# Editing a minibinder against an HTH cro/C1-type domain-containing protein

The starting design was a 94-residue minibinder directed at an HTH cro/C1-type domain-containing protein. All structures and binding effects described here were computed, and none was measured.

Target sequence: MRISYNPLWKLLIDREMNKKELRELSGISTASIAKLGKGENITTDVLLRICTALNCQISDIMETVPDAESEEQSDNADTGGIE

Starting binder sequence: SSLAEELARARRELRRARREARRRFPSLRGSPLFKNYLSMLRIAYKVAARVRYYKRAGKRRALARARAIRMAVMLYVWDLEDRLEKAAKALAAQ

Co-folded model of the target and the binder:
Amino acid sequence: MRISYNPLWKLLIDREMNKKELRELSGISTASIAKLGKGENITTDVLLRICTALNCQISDIMETVPDAESEEQSDNADTGGIE
Amino acid sequence: SSLAEELARARRELRRARREARRRFPSLRGSPLFKNYLSMLRIAYKVAARVRYYKRAGKRRALARARAIRMAVMLYVWDLEDRLEKAAKALAAQ
Repeated sequence: MRISYNPLWKLLIDREMNKKELRELSGISTASIAKLGKGENITTDVLLRICTALNCQISDIMETVPDAESEEQSDNADTGGIE
Repeated sequence: SSLAEELARARRELRRARREARRRFPSLRGSPLFKNYLSMLRIAYKVAARVRYYKRAGKRRALARARAIRMAVMLYVWDLEDRLEKAAKALAAQ
């Protein structure tokens, strides 16, 4: 089991908000944004700042996912190319 | 018909986004990085149109696939934007 911030990205996309706007609204650092993008650990303080800025709950921006499941969908990425 | 309407909306939105992209990165307009960015914007708007259509049509499995694709595309678009901003700053620092 691992933590995924996919719910956060879905929420931003649905609100037509980008990562820069999230950073400006929440006051979190560019390092924190980079960690979120990599799926790395984030302090609960950073999570609270995001939730406050977006007026949402922690459960709206993160979830647990099984290991390696996202890699099995790379067949679709074969047509979308690389990074 | 309804998908066609969403795609027509996406084409209008893409024209605005391309215009803005050219305004944001004038020094990079001929670069491969900028061309990749415009190509990915086109895909992003098309998949957003499909998401809107599948949501309205109640096609739950198609919607889930389209949302996953849109997310992957938008993460890549954001990465390309970050790289364009760095390149533009490097050129401006001359």

The binder met the target with its third helix. In the middle of the interface, binder M71 lay against target N6, W9, K10 and I13, binder M74 against target I13, and binder L75 against target W9. Binder W78 spread across target W9, L12, I13, N18 and K19.

Charged pairs flanked this largely hydrophobic centre. At one end, binder R67 and R70 formed salt bridges with target D14, and R70 also leaned on target I13. At the other, binder D82 paired with target K19.

Every edit was made on the binder, starting from the best design so far, called the template.

## Trial 1

W78→D ranked far worse than the starting design, which remained the template. The tryptophan had covered target W9, L12, I13, N18 and K19, whereas the aspartate variant could not be placed reliably. A short, charged side chain probably cannot replace a broad ring on this partly nonpolar surface, even with a lysine nearby.

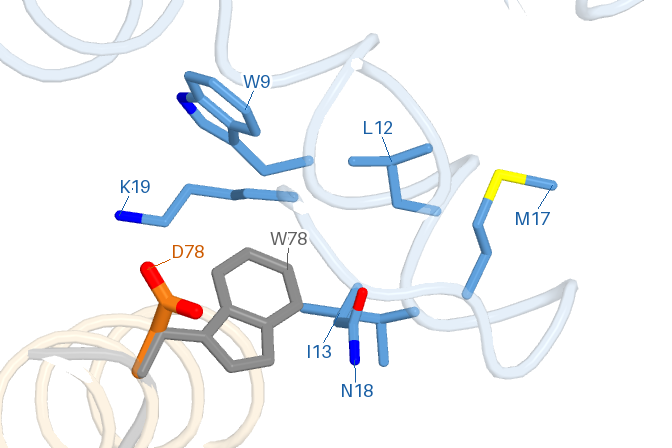
W78→D laid onto the template's pose near target W9, L12, I13 and K19, with the old side chain gray, the new one orange and target residues blue. The close-ups each come from a single predicted structure, whose polar contacts are dashed; only those that persist from model to model count as bonds in the text.

## Trial 2

R70→Y/Y76→N was a poorer predicted binder than the template and was dropped. Binder R70 had touched target I13 and paired with D14, while binder Y76 had no consistent partner. No dependable pose emerged. Tyrosine cannot keep the salt bridge, but the loss could not be assigned to that or to either edit.

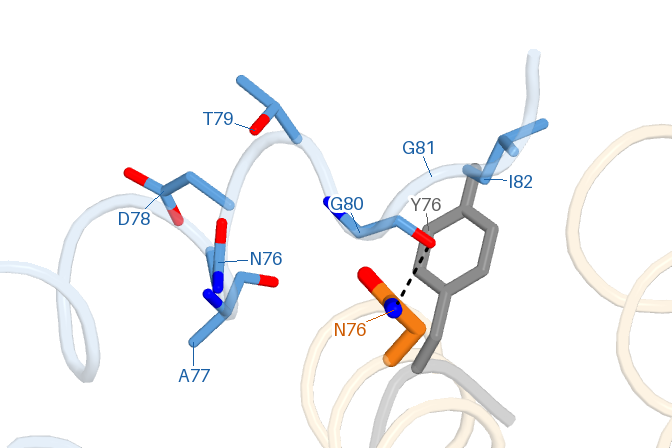
Binder Y76→N, shown with target residues N76 through I82.

## Trial 3

With W78→E/D82→Y, the design ranked far worse, and the template stood. The edits removed both the large ring and the acid that had paired with target K19, leaving the binding mode unresolved. Losing the tryptophan may have been enough, as in trial 1.

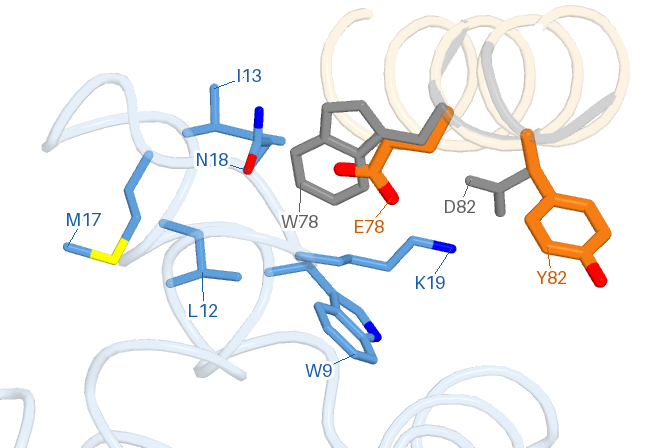
W78→E/D82→Y superimposed on the template's pose beside target W9, L12, I13, N18 and K19.

## Trial 4

L75→I/D82→Y gave a far poorer predicted binder and was discarded. Binder L75 had rested on target W9, and binder D82 had bridged to target K19; the variant's contacts were uncertain. Isoleucine branches close to the backbone and suits helices less well than leucine, while tyrosine lacks the negative charge. Either could have mattered.

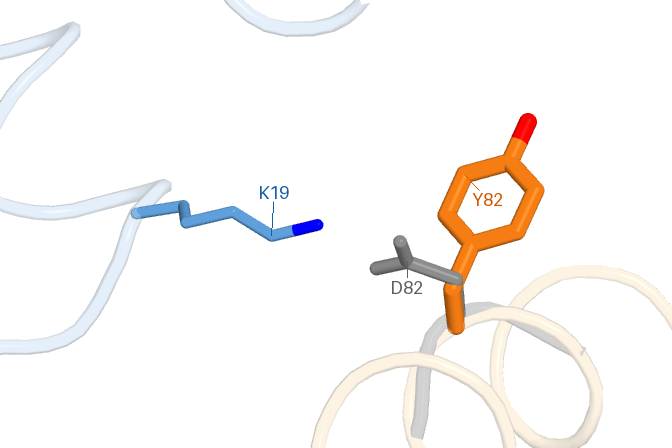
D82→Y overlaid on the template's pose next to target K19.

## Trial 5

M71→E/W78→E ranked worse and was not kept. The original side chains had covered much of the surface around target W9 and I13, and the variant found no convincing placement. Burying carboxylates means stripping away their water, a plausible cost here.

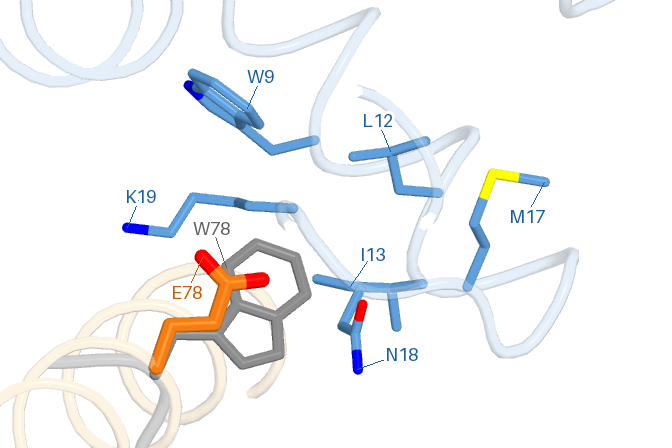
W78→E laid onto the template's pose among target W9, L12, I13, N18 and K19.

## Trial 6

Y76→I/A87→R ranked about level with the template, which was retained. Neither of these third-helix positions held a lasting target contact before or after, although the pose moved. Lying outside the contact face may explain why they tolerated these changes in shape and charge.

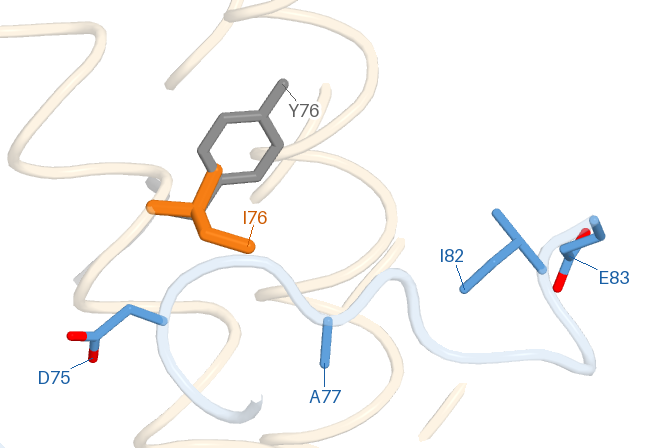
Y76→I with target D75, A77, I82 and E83.

## Trial 7

R70→Y/M71→Q was a poorer predicted binder and was set aside. Binder R70 had engaged target I13 and D14, and binder M71 had lain against target N6, W9, K10 and I13. The new contacts could not be established. A bulky ring at 70 or a polar amide at 71 might fit badly, but their effects were not separated.

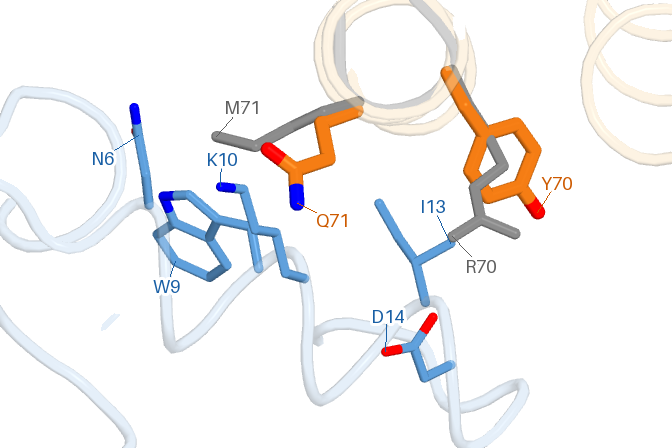
R70→Y/M71→Q placed on the template's pose with target N6, W9, K10, I13 and D14.

## Trial 8

R65→Y/D79→N left the ranking essentially unchanged and was not adopted. Neither position touched the target consistently in either form. The pose shifted and binder M71 lost its contact with target W9, hinting that this particular contact was dispensable.

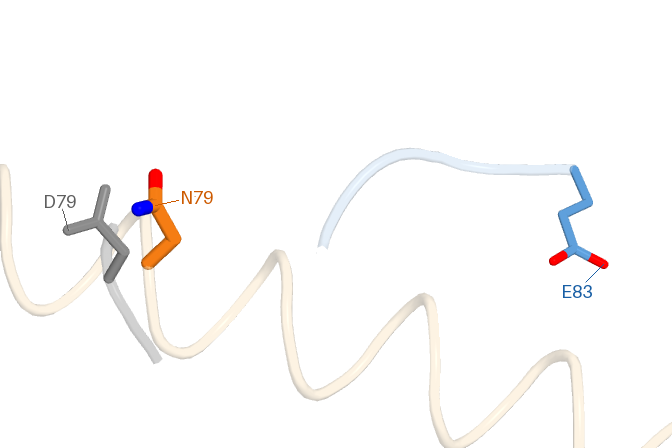
D79→N shown with target E83.

## Trial 9

R65→N/Y76→F ranked worse, so the template stayed. Neither original residue had a stable target partner, and the variant had no trustworthy pose. The contacts did not explain this result.

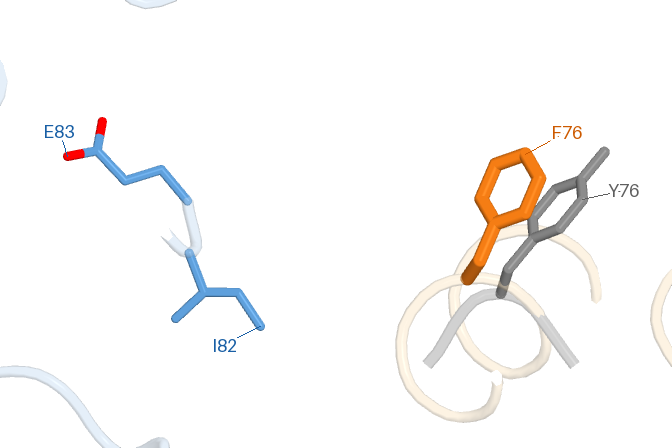
Y76→F alongside target I82 and E83.

## Trial 10

A90→R made no appreciable difference to the ranking, and the template was kept. Near the end of the binder's third helix, neither alanine nor arginine engaged the target steadily. The pose moved, but the added charge found no lasting partner.

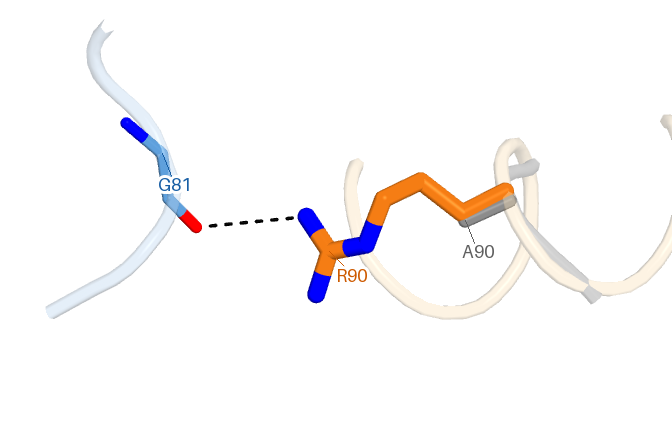
A90→R near target G81, with the old binder laid onto the new pose.

## Trial 11

R65→M/D82→K produced a poorer predicted binder and was dropped. Binder R65 had no regular contact, but binder D82 had paired with target K19. Reversing that charge could have set two lysines against each other, although no reliable pose was available to show it and the edit at 65 may have contributed.

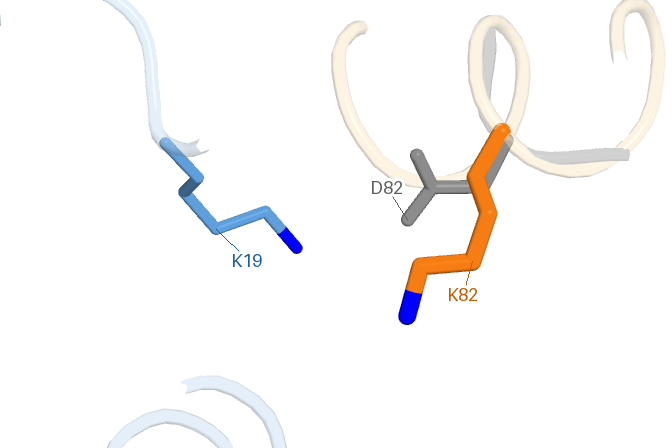
D82→K superimposed on the template's pose beside target K19.

## Trial 12

R67→E/W78→N ranked far worse and was discarded. An acid replaced the arginine paired with target D14, and a small amide replaced the ring over target L12 and I13. The variant could not be positioned with confidence. Charge repulsion and lost packing were both plausible causes.

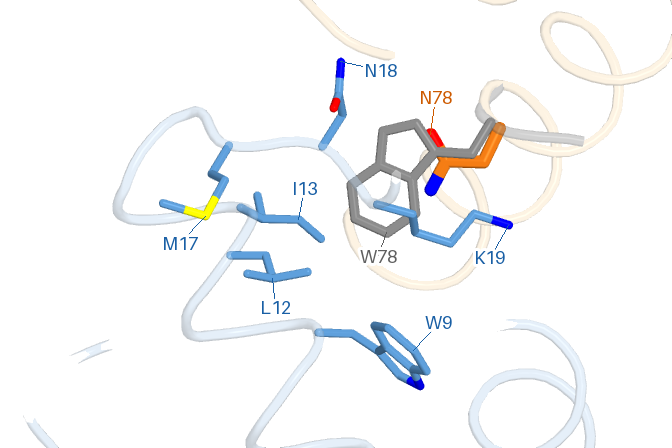
W78→N overlaid on the template's pose near target W9, L12, I13, N18 and K19.

## Trial 13

R70→V was a poorer predicted binder, leaving the template unchanged. Arginine had reached target I13 and D14, while valine's contacts remained undefined. Its short, branched, nonpolar side chain may be ill suited to a helical site beside a charged target residue.

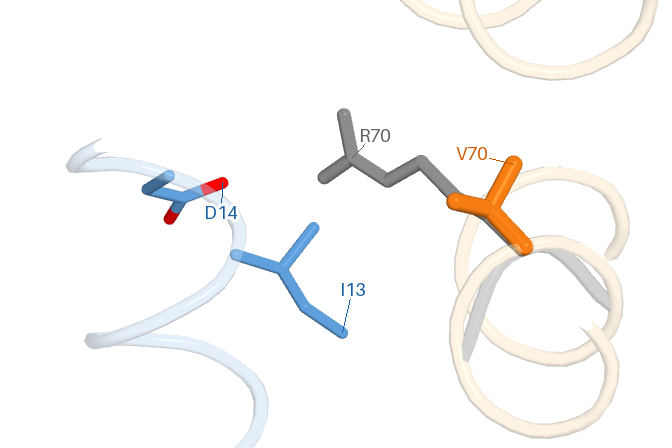
R70→V laid onto the template's pose with target I13 and D14.

## Trial 14

R70→Q ranked far better and became the template. Glutamine kept the contact with target I13 but gave up the salt bridge to target D14, which binder R67 still held. As the pose shifted, binder E85 gained a salt bridge with target K20, and binder D82 lost its bridge to target K19.

Position 70 evidently did not need a charge. Glutamine favors helices and offers methylene groups for packing beneath a polar tip, which may have let the helix settle more favorably.

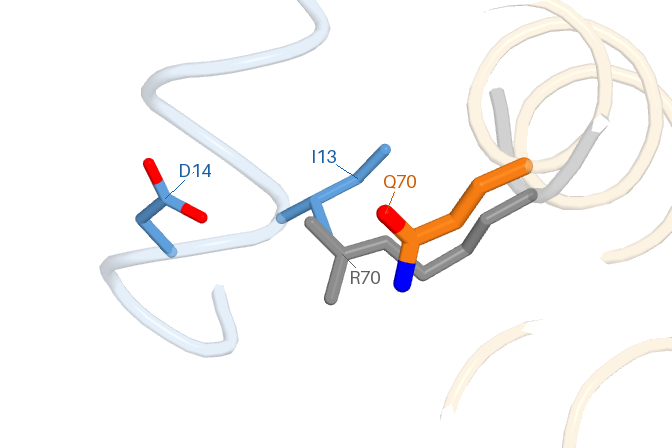
R70→Q beside target I13 and D14.

## Trial 15

Against the new template, R67→E/W78→I ranked far worse and was not kept. Binder R67 had lain along target K10 and paired with D14, while binder W78 had covered target L12, I13, N18 and K19. No clear pose remained. Isoleucine may be too small to replace the ring, but the charge reversal could also account for the loss.

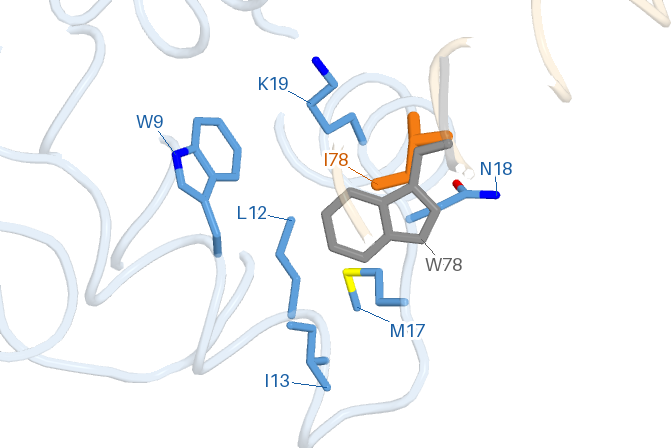
W78→I placed on the template's pose among target W9, L12, I13, N18 and K19.

## Trial 16

M71→D was a far poorer predicted binder and was dropped. In this template, methionine had touched target N6, K10 and I13; with aspartate, the placement became uncertain. A charge held close to the backbone probably sits poorly beside target I13, and aspartate also tends to weaken helices.

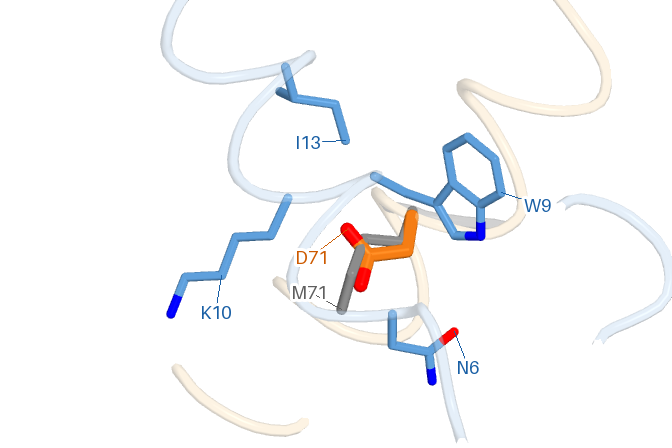
M71→D superimposed on the template's pose near target N6, W9, K10 and I13.

## Trial 17

Q70→L ranked far worse, so glutamine stayed. It had rested against target I13, whereas the leucine variant gave no dependable pose. Leucine is similar in size and also favors helices, which suggested that glutamine's polar tip or unbranched stem mattered here.

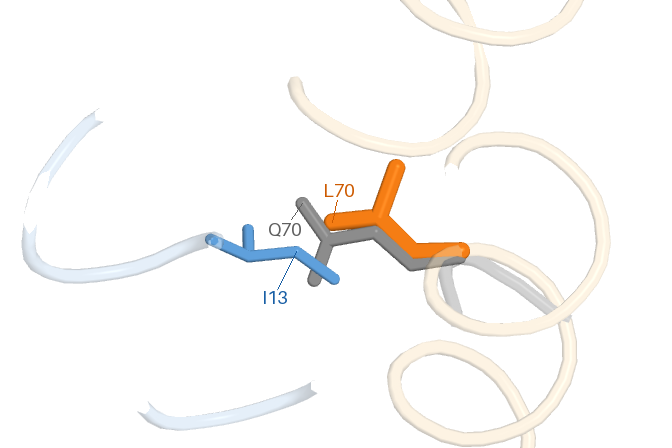
Q70→L overlaid on the template's pose next to target I13.

## Trial 18

R83→L/A90→R was a better predicted binder, and both edits entered the template. Neither position made a persistent target contact before or after, but binder D79 gained a salt bridge with target K19. The effect was presumably indirect, perhaps through altered charge along the helix. A90→R alone had been neutral, though on an earlier template, so the credit could not be assigned firmly.

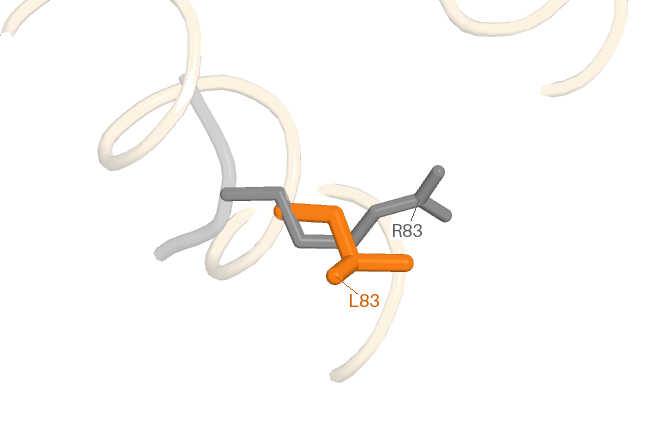
R83→L on the binder, with no target residue close enough to be drawn.

## Trial 19

A68→R/M71→A ranked better and was carried forward. Binder A68 had lacked a steady partner, whereas arginine reached target Q73 in a loop. Binder M71 had been lying against target N6, W9 and K10; alanine only grazed these and I13, and the pose shifted.

A small, helix-favoring residue may have allowed the binder to reseat without burying a polar group. The gain could have come from that, from the new arginine contact, or from both.

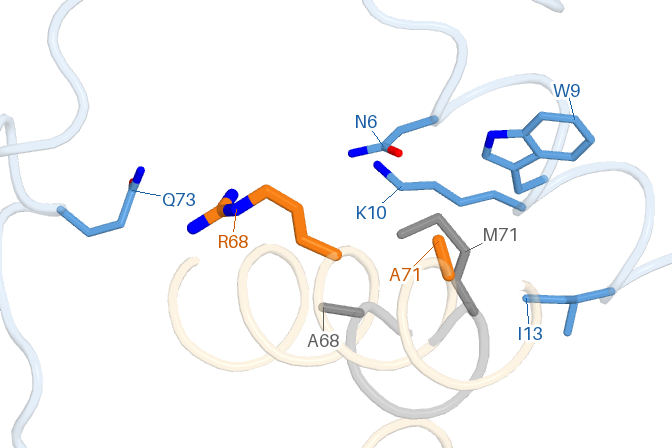
A68→R/M71→A with target N6, W9, K10, I13 and Q73.

## The final design and what the target wants

The best design carried A68→R/R70→Q/M71→A/R83→L/A90→R. It was a far better predicted binder than the starting design, with a confidently modelled interface.

Final binder sequence: SSLAEELARARRELRRARREARRRFPSLRGSPLFKNYLSMLRIAYKVAARVRYYKRAGKRRALARARRIQAAVMLYVWDLEDLLEKAAKRLAAQ

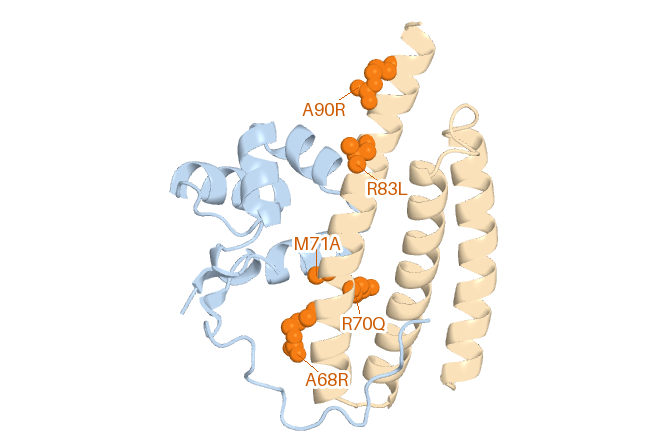
The whole final complex, with the target pale blue, the binder pale orange and side chains that differ from the start as orange spheres.

The predictions favor a helix that lays hydrophobic side chains over target W9, L12 and I13. Binder M74 covered target I13, binder L75 met target W9 and K19, and binder W78 spanned target L12, I13, N18 and K19. The large aromatic at 78 appears worth keeping: every variant without it ranked lower, although only aspartate was tried alone.

Around this centre, the predictions favor complementary charges, with binder R67 facing target D14, binder D79 facing target K19, and binder E85 facing target K20. Further contacts joined binder R68 to target Q73 and binder K46, on the second helix, to target E83.

At binder position 70, glutamine was preferred to arginine, valine and leucine. Position 71 accepted a small alanine, at least alongside R68. The predictions argue against acids at 71 or 78, against branched nonpolar residues at 70 and, less certainly because the edits came in pairs, against reversing the charges that face target D14 and K19.